Q: A tyrosine on one of the target's strands sits against several loops of the starting antibody. What surrounds it? The target is a putative phage head-tail adaptor from Selenomonas artemidis, and the binder is an Fv.

Target: MRYRVTIRRRIQKPDGMGGFSSKWEDVGQLWADVRSPRIREQLAAGTPATELTGEIVTRRGGVEIRRGDQVVEGRHRYEVIDVKPYDLETQCALVREVES

Starting heavy (HC) and light (LC) variable domains: VH: QVQLQESGPGLVKPSETLSLTCTVSGGSVSNKRYYWGWIRQPPGKGLEWIGSINAGGYTDYNPSLKSRVTISVDTSKNQFSLKMNSMTAADTAVYYCARSGDLDGFFYPFLGASIFDYWGQGTLVTVSS VL: QSALTQPPSVSGAPGQRVAISCTGSSANTGLLIYVHWYQQLPRTAPKLLIYGNNKRPSGVPDRFSGSQSGTSASLVITGLQPEDEADYFCQSYGFGSYRLVFGTGTKVTVL

A model of the two together, with the target as the first chain:
Amino acid sequence: MRYRVTIRRRIQKPDGMGGFSSKWEDVGQLWADVRSPRIREQLAAGTPATELTGEIVTRRGGVEIRRGDQVVEGRHRYEVIDVKPYDLETQCALVREVES
Amino acid sequence: QVQLQESGPGLVKPSETLSLTCTVSGGSVSNKRYYWGWIRQPPGKGLEWIGSINAGGYTDYNPSLKSRVTISVDTSKNQFSLKMNSMTAADTAVYYCARSGDLDGFFYPFLGASIFDYWGQGTLVTVSS
Amino acid sequence: QSALTQPPSVSGAPGQRVAISCTGSSANTGLLIYVHWYQQLPRTAPKLLIYGNNKRPSGVPDRFSGSQSGTSASLVITGLQPEDEADYFCQSYGFGSYRLVFGTGTKVTVL
Repeated sequence: MRYRVTIRRRIQKPDGMGGFSSKWEDVGQLWADVRSPRIREQLAAGTPATELTGEIVTRRGGVEIRRGDQVVEGRHRYEVIDVKPYDLETQCALVREVES
Repeated sequence: QVQLQESGPGLVKPSETLSLTCTVSGGSVSNKRYYWGWIRQPPGKGLEWIGSINAGGYTDYNPSLKSRVTISVDTSKNQFSLKMNSMTAADTAVYYCARSGDLDGFFYPFLGASIFDYWGQGTLVTVSS
Repeated sequence: QSALTQPPSVSGAPGQRVAISCTGSSANTGLLIYVHWYQQLPRTAPKLLIYGNNKRPSGVPDRFSGSQSGTSASLVITGLQPEDEADYFCQSYGFGSYRLVFGTGTKVTVL
């Protein structure tokens, strides 16, 4: 079962006054395979849950997922804790749900 | 029935490189569902994960050891290996090789890589002059 | 954090219940994801006892059970047997250290 997810990243930008501000930006979309029984149940049922963790598998070569990114599907948001390649075509992200 | 067996020298001089090999029987190091790991245990102390490798050669190392550790796989011999440079007395330990994988039939790249279901018997490596 | 915290030892008489805690160091760096437990009998390699917080591999008696919540996990042994005398280690992914982390170990003594 694959989900269309949006990757969001905190981007630091100059504020025009000698300082910086930090904003979330959409950096792209991916097809994601969700590897967690609890996250899969949450997405299928649409029920709220807190502190869920799981794993997301996506293709490499498109949007590069980084630690600290958010993975967004509908109203569900997941913080990317770690990312590692699995093979030449596949990357895996360890995620946890964050409150919106 | 998967079995793992460590082999290599039991004595290493300070500053030299440890080289250990794990021979796998009853299973294949080429199976992409599994990771192959090294864990060590100083005498009378706890366990420390060194690193793991998958069938495709992708490695994951303990950051505190990464600068001096290399793990590799040899599919033709059904073996995987550990090299650890610059050995010191603090590296004296029993070294285990182990398989990790998903026991429930679901593929979980982080979860599966953390479940060490088969272990070798361990080999003591002493670092002494 | 270099290791998850476990009590150094626990003890019980045959038939009793013992519990072993496993804790991370803080809410951000000590959050436990999937906790596994290993039993190490004297002079032997560790053996997988509990995986994925609470699941038992084939051949492990149901008197062993595990649970996890946030930064803490627990292994419970009910109906304690003389053969349960061993060292027990928890393991989890360390969020702040980005590595697999074992616990400090707990010696279970059967009185």

A: That is target Tyr86, with every chain numbered sequentially. Nearby strands mix charged residues (Glu55, Asp82, Lys84) with nonpolar ones (Val57, Cys92, Leu94). Nothing here has been made or assayed, so structures and outcomes alike are predictions.

Q: What comes of HC Tyr108 to Arg in CDR-H3, with LC Tyr98 to Phe in CDR-L3?

A: The pair is predicted to be harmless, and the parent sequence, meaning the best so far, stays. Arg108 keeps the tyrosine's packing on target Arg35 and Glu55 but loses Pro37, which HC Phe106 picks up. Phe98 lets go of target Asp82, apparently at little cost.

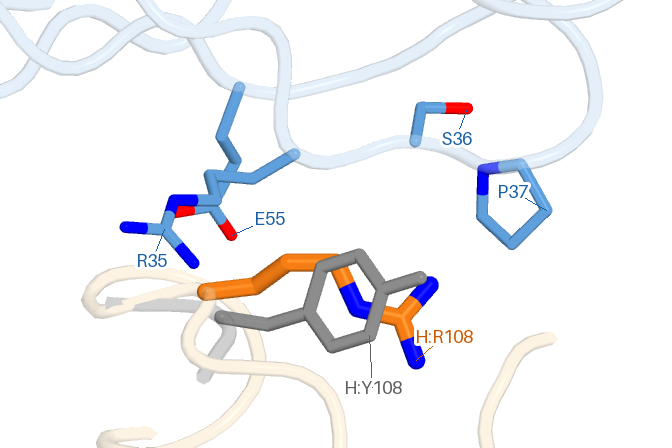
HC Tyr108 to Arg near target Arg35, Pro37 and Glu55, with the old side chain gray, the new one orange and target residues blue. Here and below, any dashes link polar atoms that lie close in one sampled model; the description keeps to bonds found in a majority of the models.

Q: And HC Tyr35 to Phe in CDR-H1, with LC Tyr34 to Glu in CDR-L1?

A: This mutant is inferior by the score. Glu34 forms a salt bridge with target Arg38, where tyrosine only grazed Thr53, Gly54 and Glu55. But the pose shifts, and Phe35 loses its packing against target Tyr86. A new charge pair need not improve the whole interface.

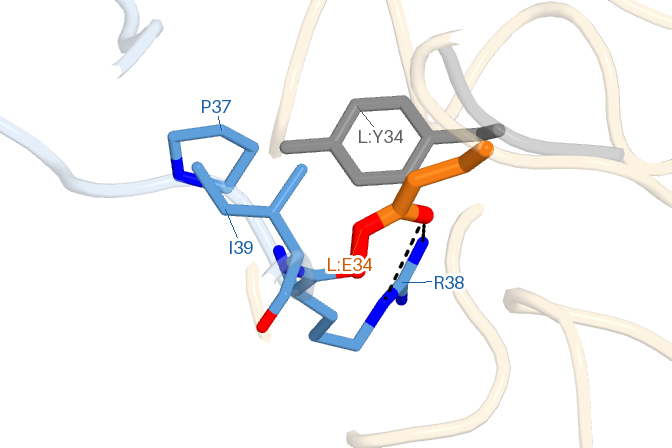
LC Tyr34 to Glu beside target Pro37, Arg38 and Ile39.

Q: What about HC Tyr58 to Arg in CDR-H2, plus HC Tyr108 to Ile?

A: They are predicted to impair binding severely, and no reliable complex emerges. Tyr58 lay across target Pro85, Tyr86 and Asp87 and hydrogen-bonded to the Leu88 backbone. Flexible arginine may replace that flat ring poorly, though isoleucine could also be responsible.

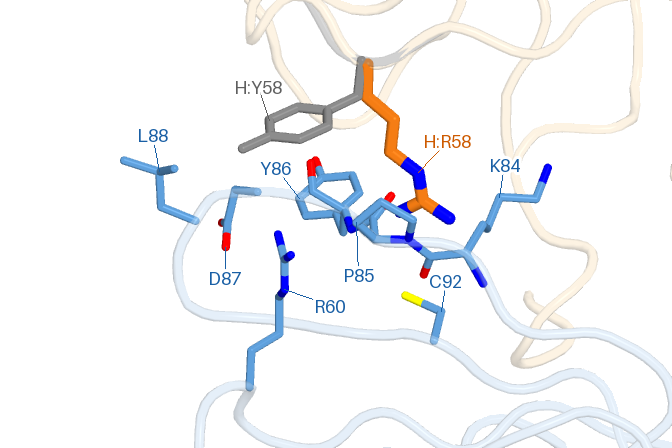
HC Tyr58 to Arg near target Pro85, Tyr86, Asp87 and Leu88.

Q: How do HC Tyr108 to Pro and HC Ser114 to Val fare, both in CDR-H3?

A: They are far inferior by the score, with no trustworthy placement. Ser114 had no stable contact to lose. Proline removes the ring resting on target Arg35 and Pro37 and, directly before HC Pro109, may distort the loop.

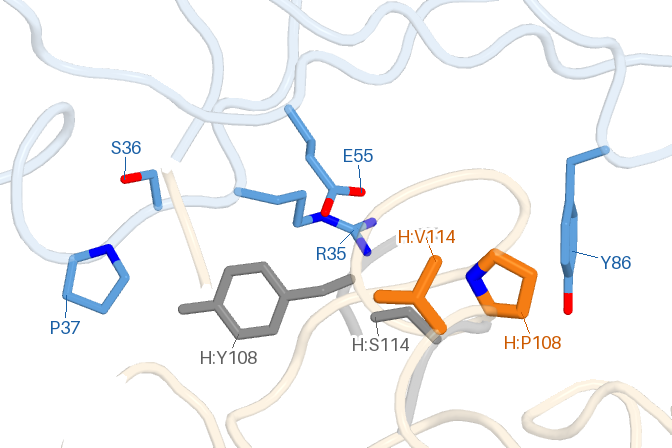
HC Tyr108 to Pro and Ser114 to Val, with target Arg35, Pro37, Glu55 and Tyr86.

Q: Suppose HC Tyr108 goes to Glu and HC Phe110 to Tyr, in that same loop?

A: That is predicted to be harmful. Tyr110 keeps most of the phenylalanine's packing and adds hydrogen bonds to target Asp82 and the Val83 and Lys84 backbone. However, Glu108 puts negative charge beside target Glu55, and HC Tyr35 and Asn54 lose their hold on Tyr86. Repulsion may outweigh the new bonds, or the hydroxyl may itself fit badly.

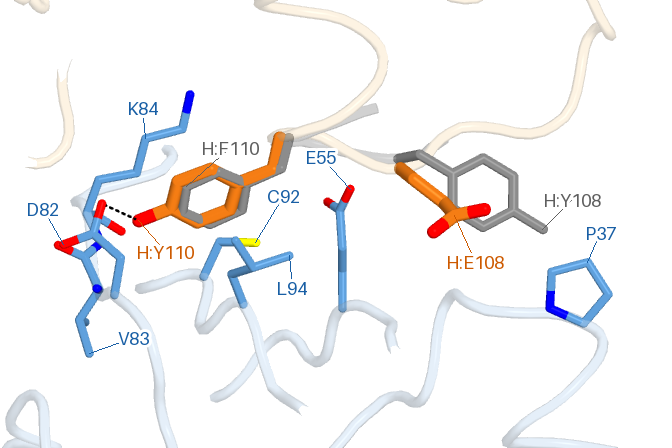
HC Phe110 to Tyr and Tyr108 to Glu, with target Glu55, Asp82, Val83 and Lys84.

Q: What of HC Phe106 to Tyr in CDR-H3, with LC Ser97 to Gly in CDR-L3?

A: These are predicted to improve binding, and both enter the parent sequence. The contacts explain little: neither ring at 106 steadily touches the target, and Gly97 only brushes target Arg67. Elsewhere, HC Tyr35 gains a hydrogen bond to target Lys84, so the effect may be indirect.

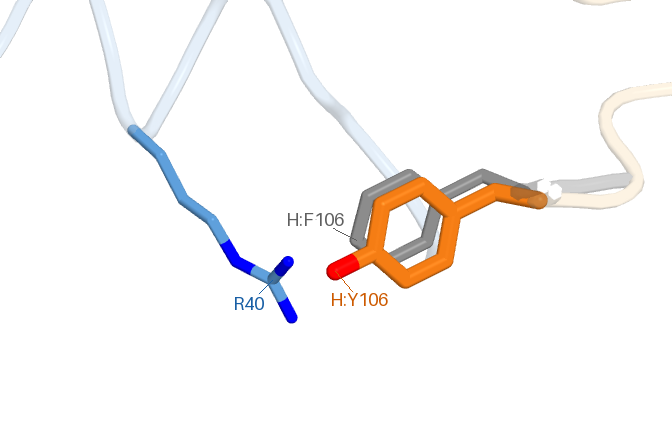
HC Phe106 to Tyr, shown with target Arg40.

Q: How about HC Asn54 to Phe in CDR-H2, with HC Leu111 to Asp in CDR-H3?

A: The mutant is much inferior by the score, and its position on the target is uncertain. A phenyl ring cannot reproduce the asparagine's hydrogen bond to the target Tyr86 backbone. Leu111 rested on target Pro37 and bonded through its backbone to Glu55, surroundings that probably disfavor an acid.

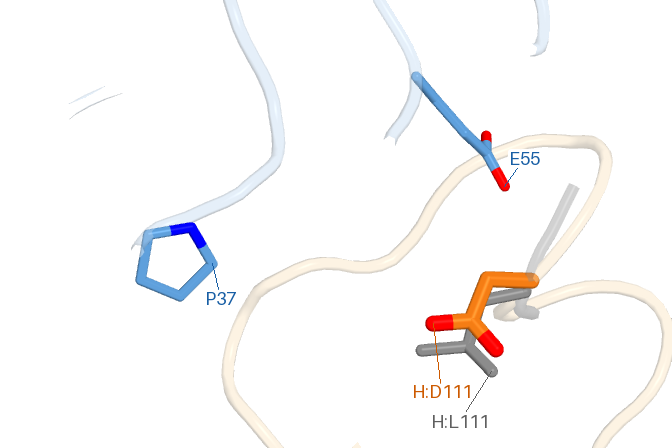
HC Leu111 to Asp near target Pro37 and Glu55.

Q: What happens with HC Phe107 to Pro and HC Tyr108 to Pro, neighbors in CDR-H3?

A: They are predicted to be very harmful. Pro107 loses the backbone hydrogen bond to target Arg35 and scarcely reaches Tyr86, while Pro108 holds nothing steadily. HC Lys32, Asn54 and Tyr58 also lose their Tyr86 contacts. Three consecutive prolines probably force an unsuitable loop shape.

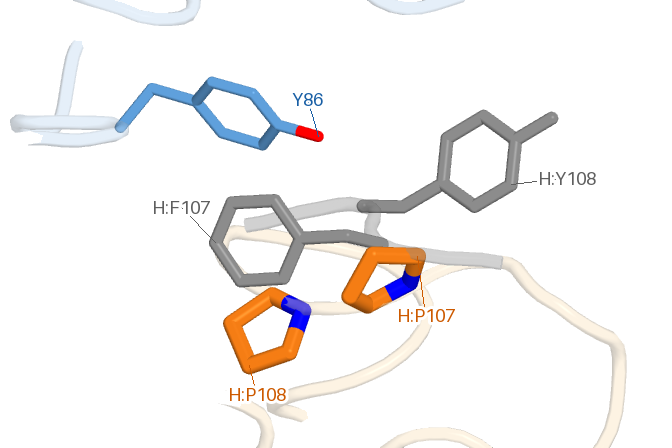
HC Phe107 to Pro and Tyr108 to Pro, with target Tyr86.

Q: And LC Asn53 to Ile in CDR-L2, with LC Tyr93 to Leu in CDR-L3?

A: The score is essentially unchanged, so neither is kept. Position 53 has no lasting contact either way. Leu93 gives up the tyrosine's packing and hydrogen bond with target Asp82 but still meets Leu94, suggesting that nonpolar contact is enough here.

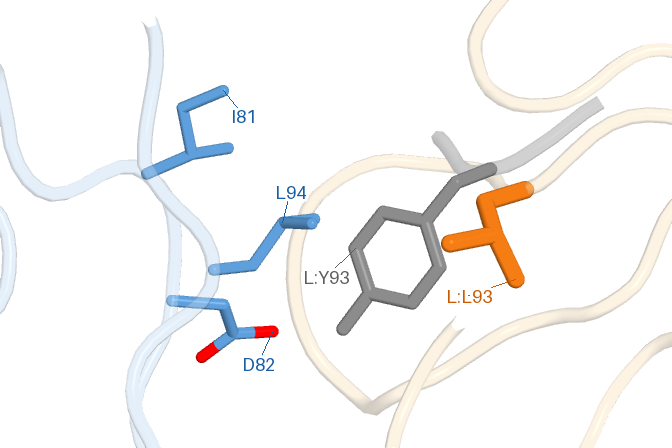
LC Tyr93 to Leu near target Ile81, Asp82 and Leu94.

Q: What follows from HC Tyr108 to Lys with LC Tyr34 to Ile?

A: Binding is predicted to be greatly impaired, and no dependable pose is found. In the current parent sequence, Tyr34 lies against target Thr53, Glu55 and Leu94 and hydrogen-bonds to Glu55, a bond isoleucine's side chain cannot make. Tyr108's ring also leaves target Arg35, Ser36, Pro37 and Glu55. Since arginine was tolerated there, Ile34 is the likelier cause.

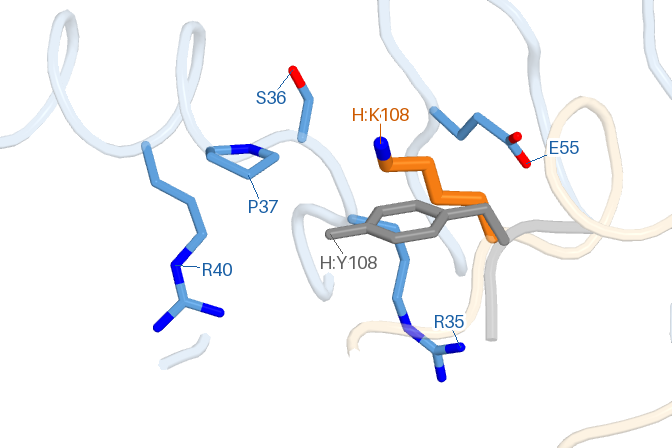
HC Tyr108 to Lys near target Arg35, Pro37, Arg40 and Glu55.

Q: How does HC Ala113 to Glu in CDR-H3 do, with LC Asn54 to Asp in CDR-L2?

A: The mutant is superior by the score and becomes the parent sequence. Alanine hardly reached target Lys84, whereas the longer, negative glutamate forms a salt bridge with it, and HC Tyr35's bond to that lysine disappears. Asp54 loses a hydrogen bond to target Glu41, while LC Arg99 gains one to the Val83 backbone. The bridge plausibly drives the gain, though neither mutation appears alone.

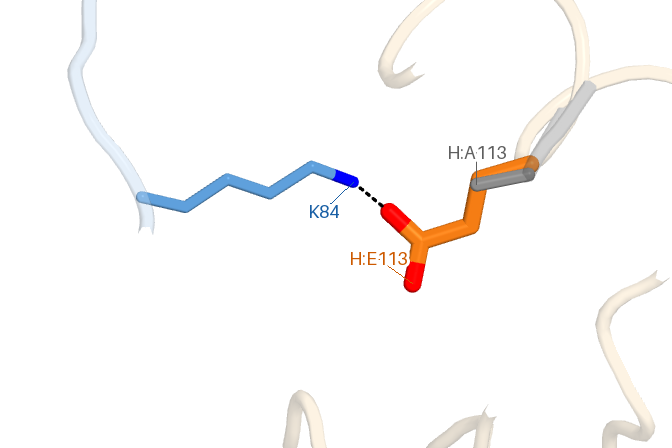
HC Ala113 to Glu beside target Lys84.

Q: What if HC Glu113 goes to Gln, and LC Tyr93 to Lys?

A: That is predicted to be highly harmful, leaving no convincing complex. Neutral glutamine cannot form the salt bridge with target Lys84. Lysine could in principle pair with target Asp82, but it brings charge beside Leu94, where tyrosine and leucine both packed. Either could matter.

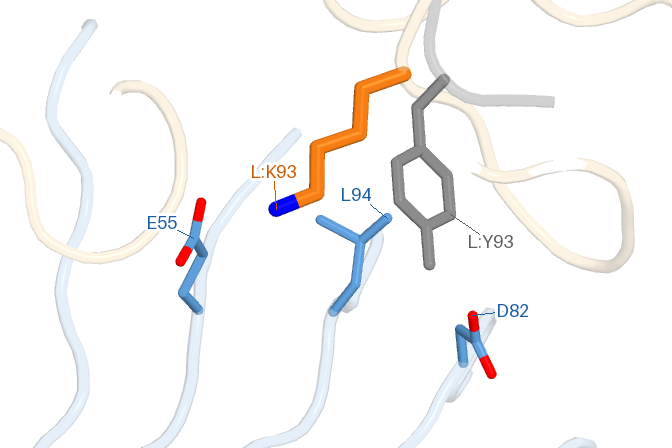
LC Tyr93 to Lys near target Glu55, Asp82 and Leu94.

Q: And HC Asp104 to Lys with HC Phe110 to His, both in CDR-H3?

A: They are markedly inferior by the score, and the docking becomes unreliable. Phe110 nestled among target Glu55, Asp82, Lys84, Cys92, Ala93 and Leu94, a space the smaller, more polar histidine probably fills poorly. Asp104 had no persistent contact, but reversing its charge could disturb the loop.

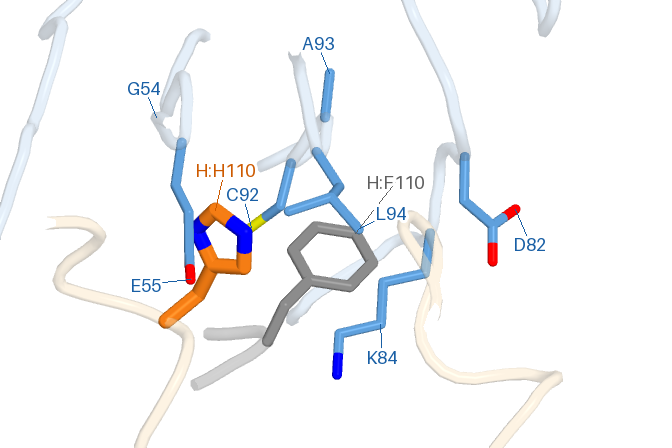
HC Phe110 to His among target Glu55, Asp82, Lys84, Cys92 and Leu94.

Q: What about HC Tyr108 to Pro, paired with LC Arg99 to Gln in CDR-L3?

A: The pair is predicted to impair binding sharply, with no credible pose. Arg99, though near positive target Arg67, formed a salt bridge with Asp82 that glutamine cannot. Proline at 108 accompanies a large loss in every pairing, so the arginine's own worth is unclear.

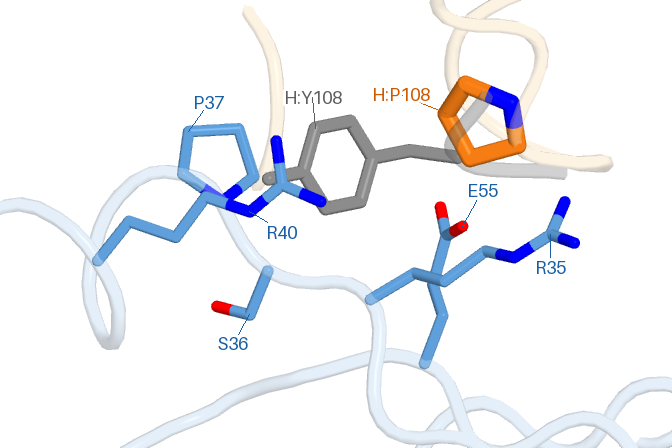
HC Tyr108 to Pro near target Arg35, Ser36 and Pro37.

Q: How do HC Phe107 to Leu and, in CDR-L1, LC Leu32 to His turn out?

A: This mutant is far inferior by the score and cannot be placed with confidence. Leu32 had no steady target contact. Phe107 packed against target Tyr86, and leucine may be a poor substitute in that meeting of rings.

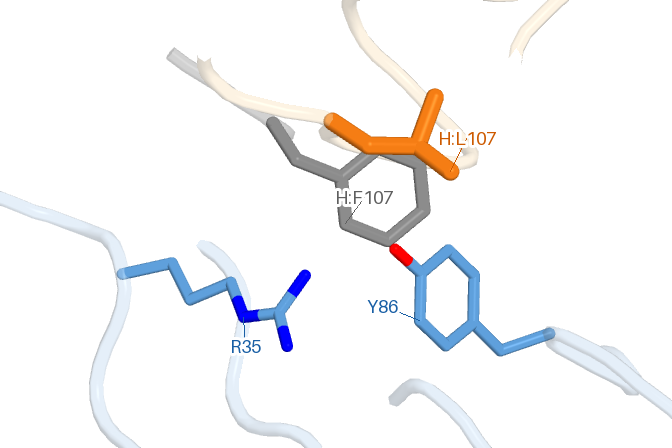
HC Phe107 to Leu near target Arg35 and Tyr86.

Q: And HC Phe107 to Tyr, with LC Tyr34 to Ile?

A: The combination is predicted to be strongly harmful. Tyr107 still meets target Tyr86 but loses the backbone bond to Arg35, and HC Asn54 and Tyr58 slip off Tyr86. Ile34 holds none of the tyrosine's partners, including target Glu55. It features in two large losses, which makes it suspect without clearing Tyr107.

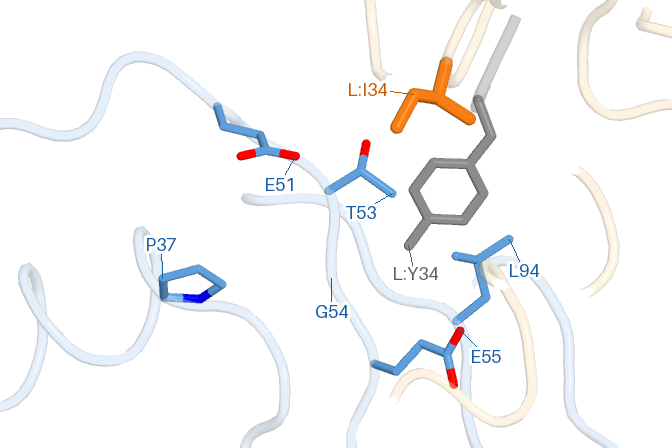
LC Tyr34 to Ile near target Thr53, Glu55 and Leu94.

Q: What comes of HC Lys32 to Asn in CDR-H1, with LC Phe95 to Leu in CDR-L3?

A: They are predicted to be harmless, and the parent sequence stands. Position 32 bonds to target Tyr86 through its backbone, which asparagine does too. Leu95 only skims target Ile81, where phenylalanine packed, so that contact seems minor.

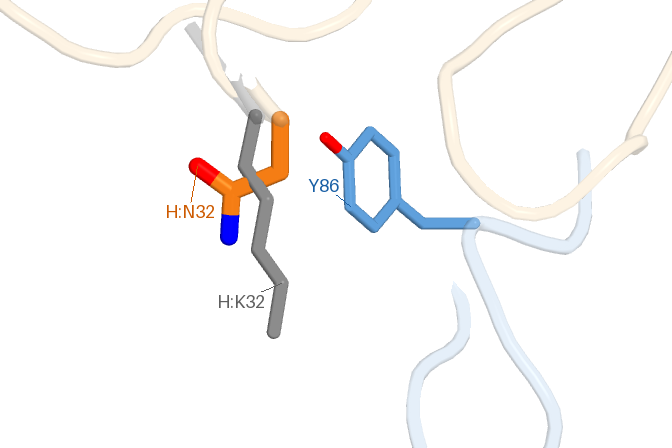
HC Lys32 to Asn beside target Tyr86.

Q: Which design is best overall?

A: The one carrying HC Phe106 to Tyr, HC Ala113 to Glu, LC Asn54 to Asp and LC Ser97 to Gly. It is far superior to the start by the score, with a moderately confident predicted interface.

Its sequence: VH: QVQLQESGPGLVKPSETLSLTCTVSGGSVSNKRYYWGWIRQPPGKGLEWIGSINAGGYTDYNPSLKSRVTISVDTSKNQFSLKMNSMTAADTAVYYCARSGDLDGYFYPFLGESIFDYWGQGTLVTVSS VL: QSALTQPPSVSGAPGQRVAISCTGSSANTGLLIYVHWYQQLPRTAPKLLIYGNDKRPSGVPDRFSGSQSGTSASLVITGLQPEDEADYFCQSYGFGGYRLVFGTGTKVTVL

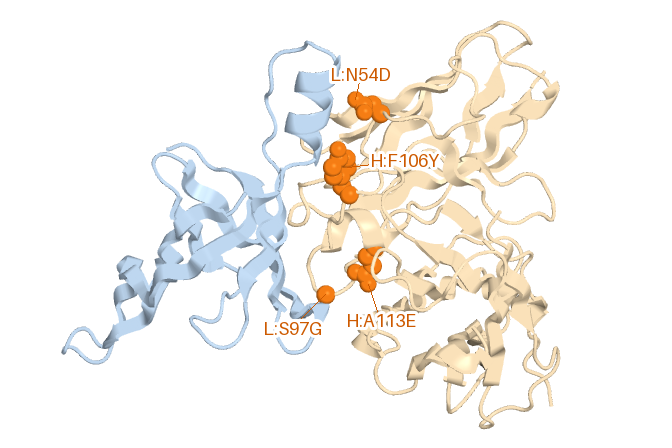
The whole final complex, target pale blue and binder pale orange, with side chains that differ from the start as orange spheres.

Q: What does this target want from a binder?

A: With the caveat that mutations come in pairs, the predictions favor surrounding target Tyr86 with rings, HC Tyr58 and Phe107, plus a hydrogen-bonding HC Asn54. They favor phenylalanine at HC 110 against target Cys92 and Leu94, and nonpolar bulk at HC 111 and LC 93. Target Glu55 takes hydrogen bonds from the CDR-H3 backbone and LC Tyr34. Opposite charges suit the neighboring strand: HC Glu113 for target Lys84, and LC Arg99 for Asp82.

HC 32 and LC 53, 95 and 98 appear more forgiving. The predictions argue against proline at HC 107 or 108, acids beside target Glu55, replacing LC Tyr34, and gaining polar contacts at the expense of those around target Tyr86.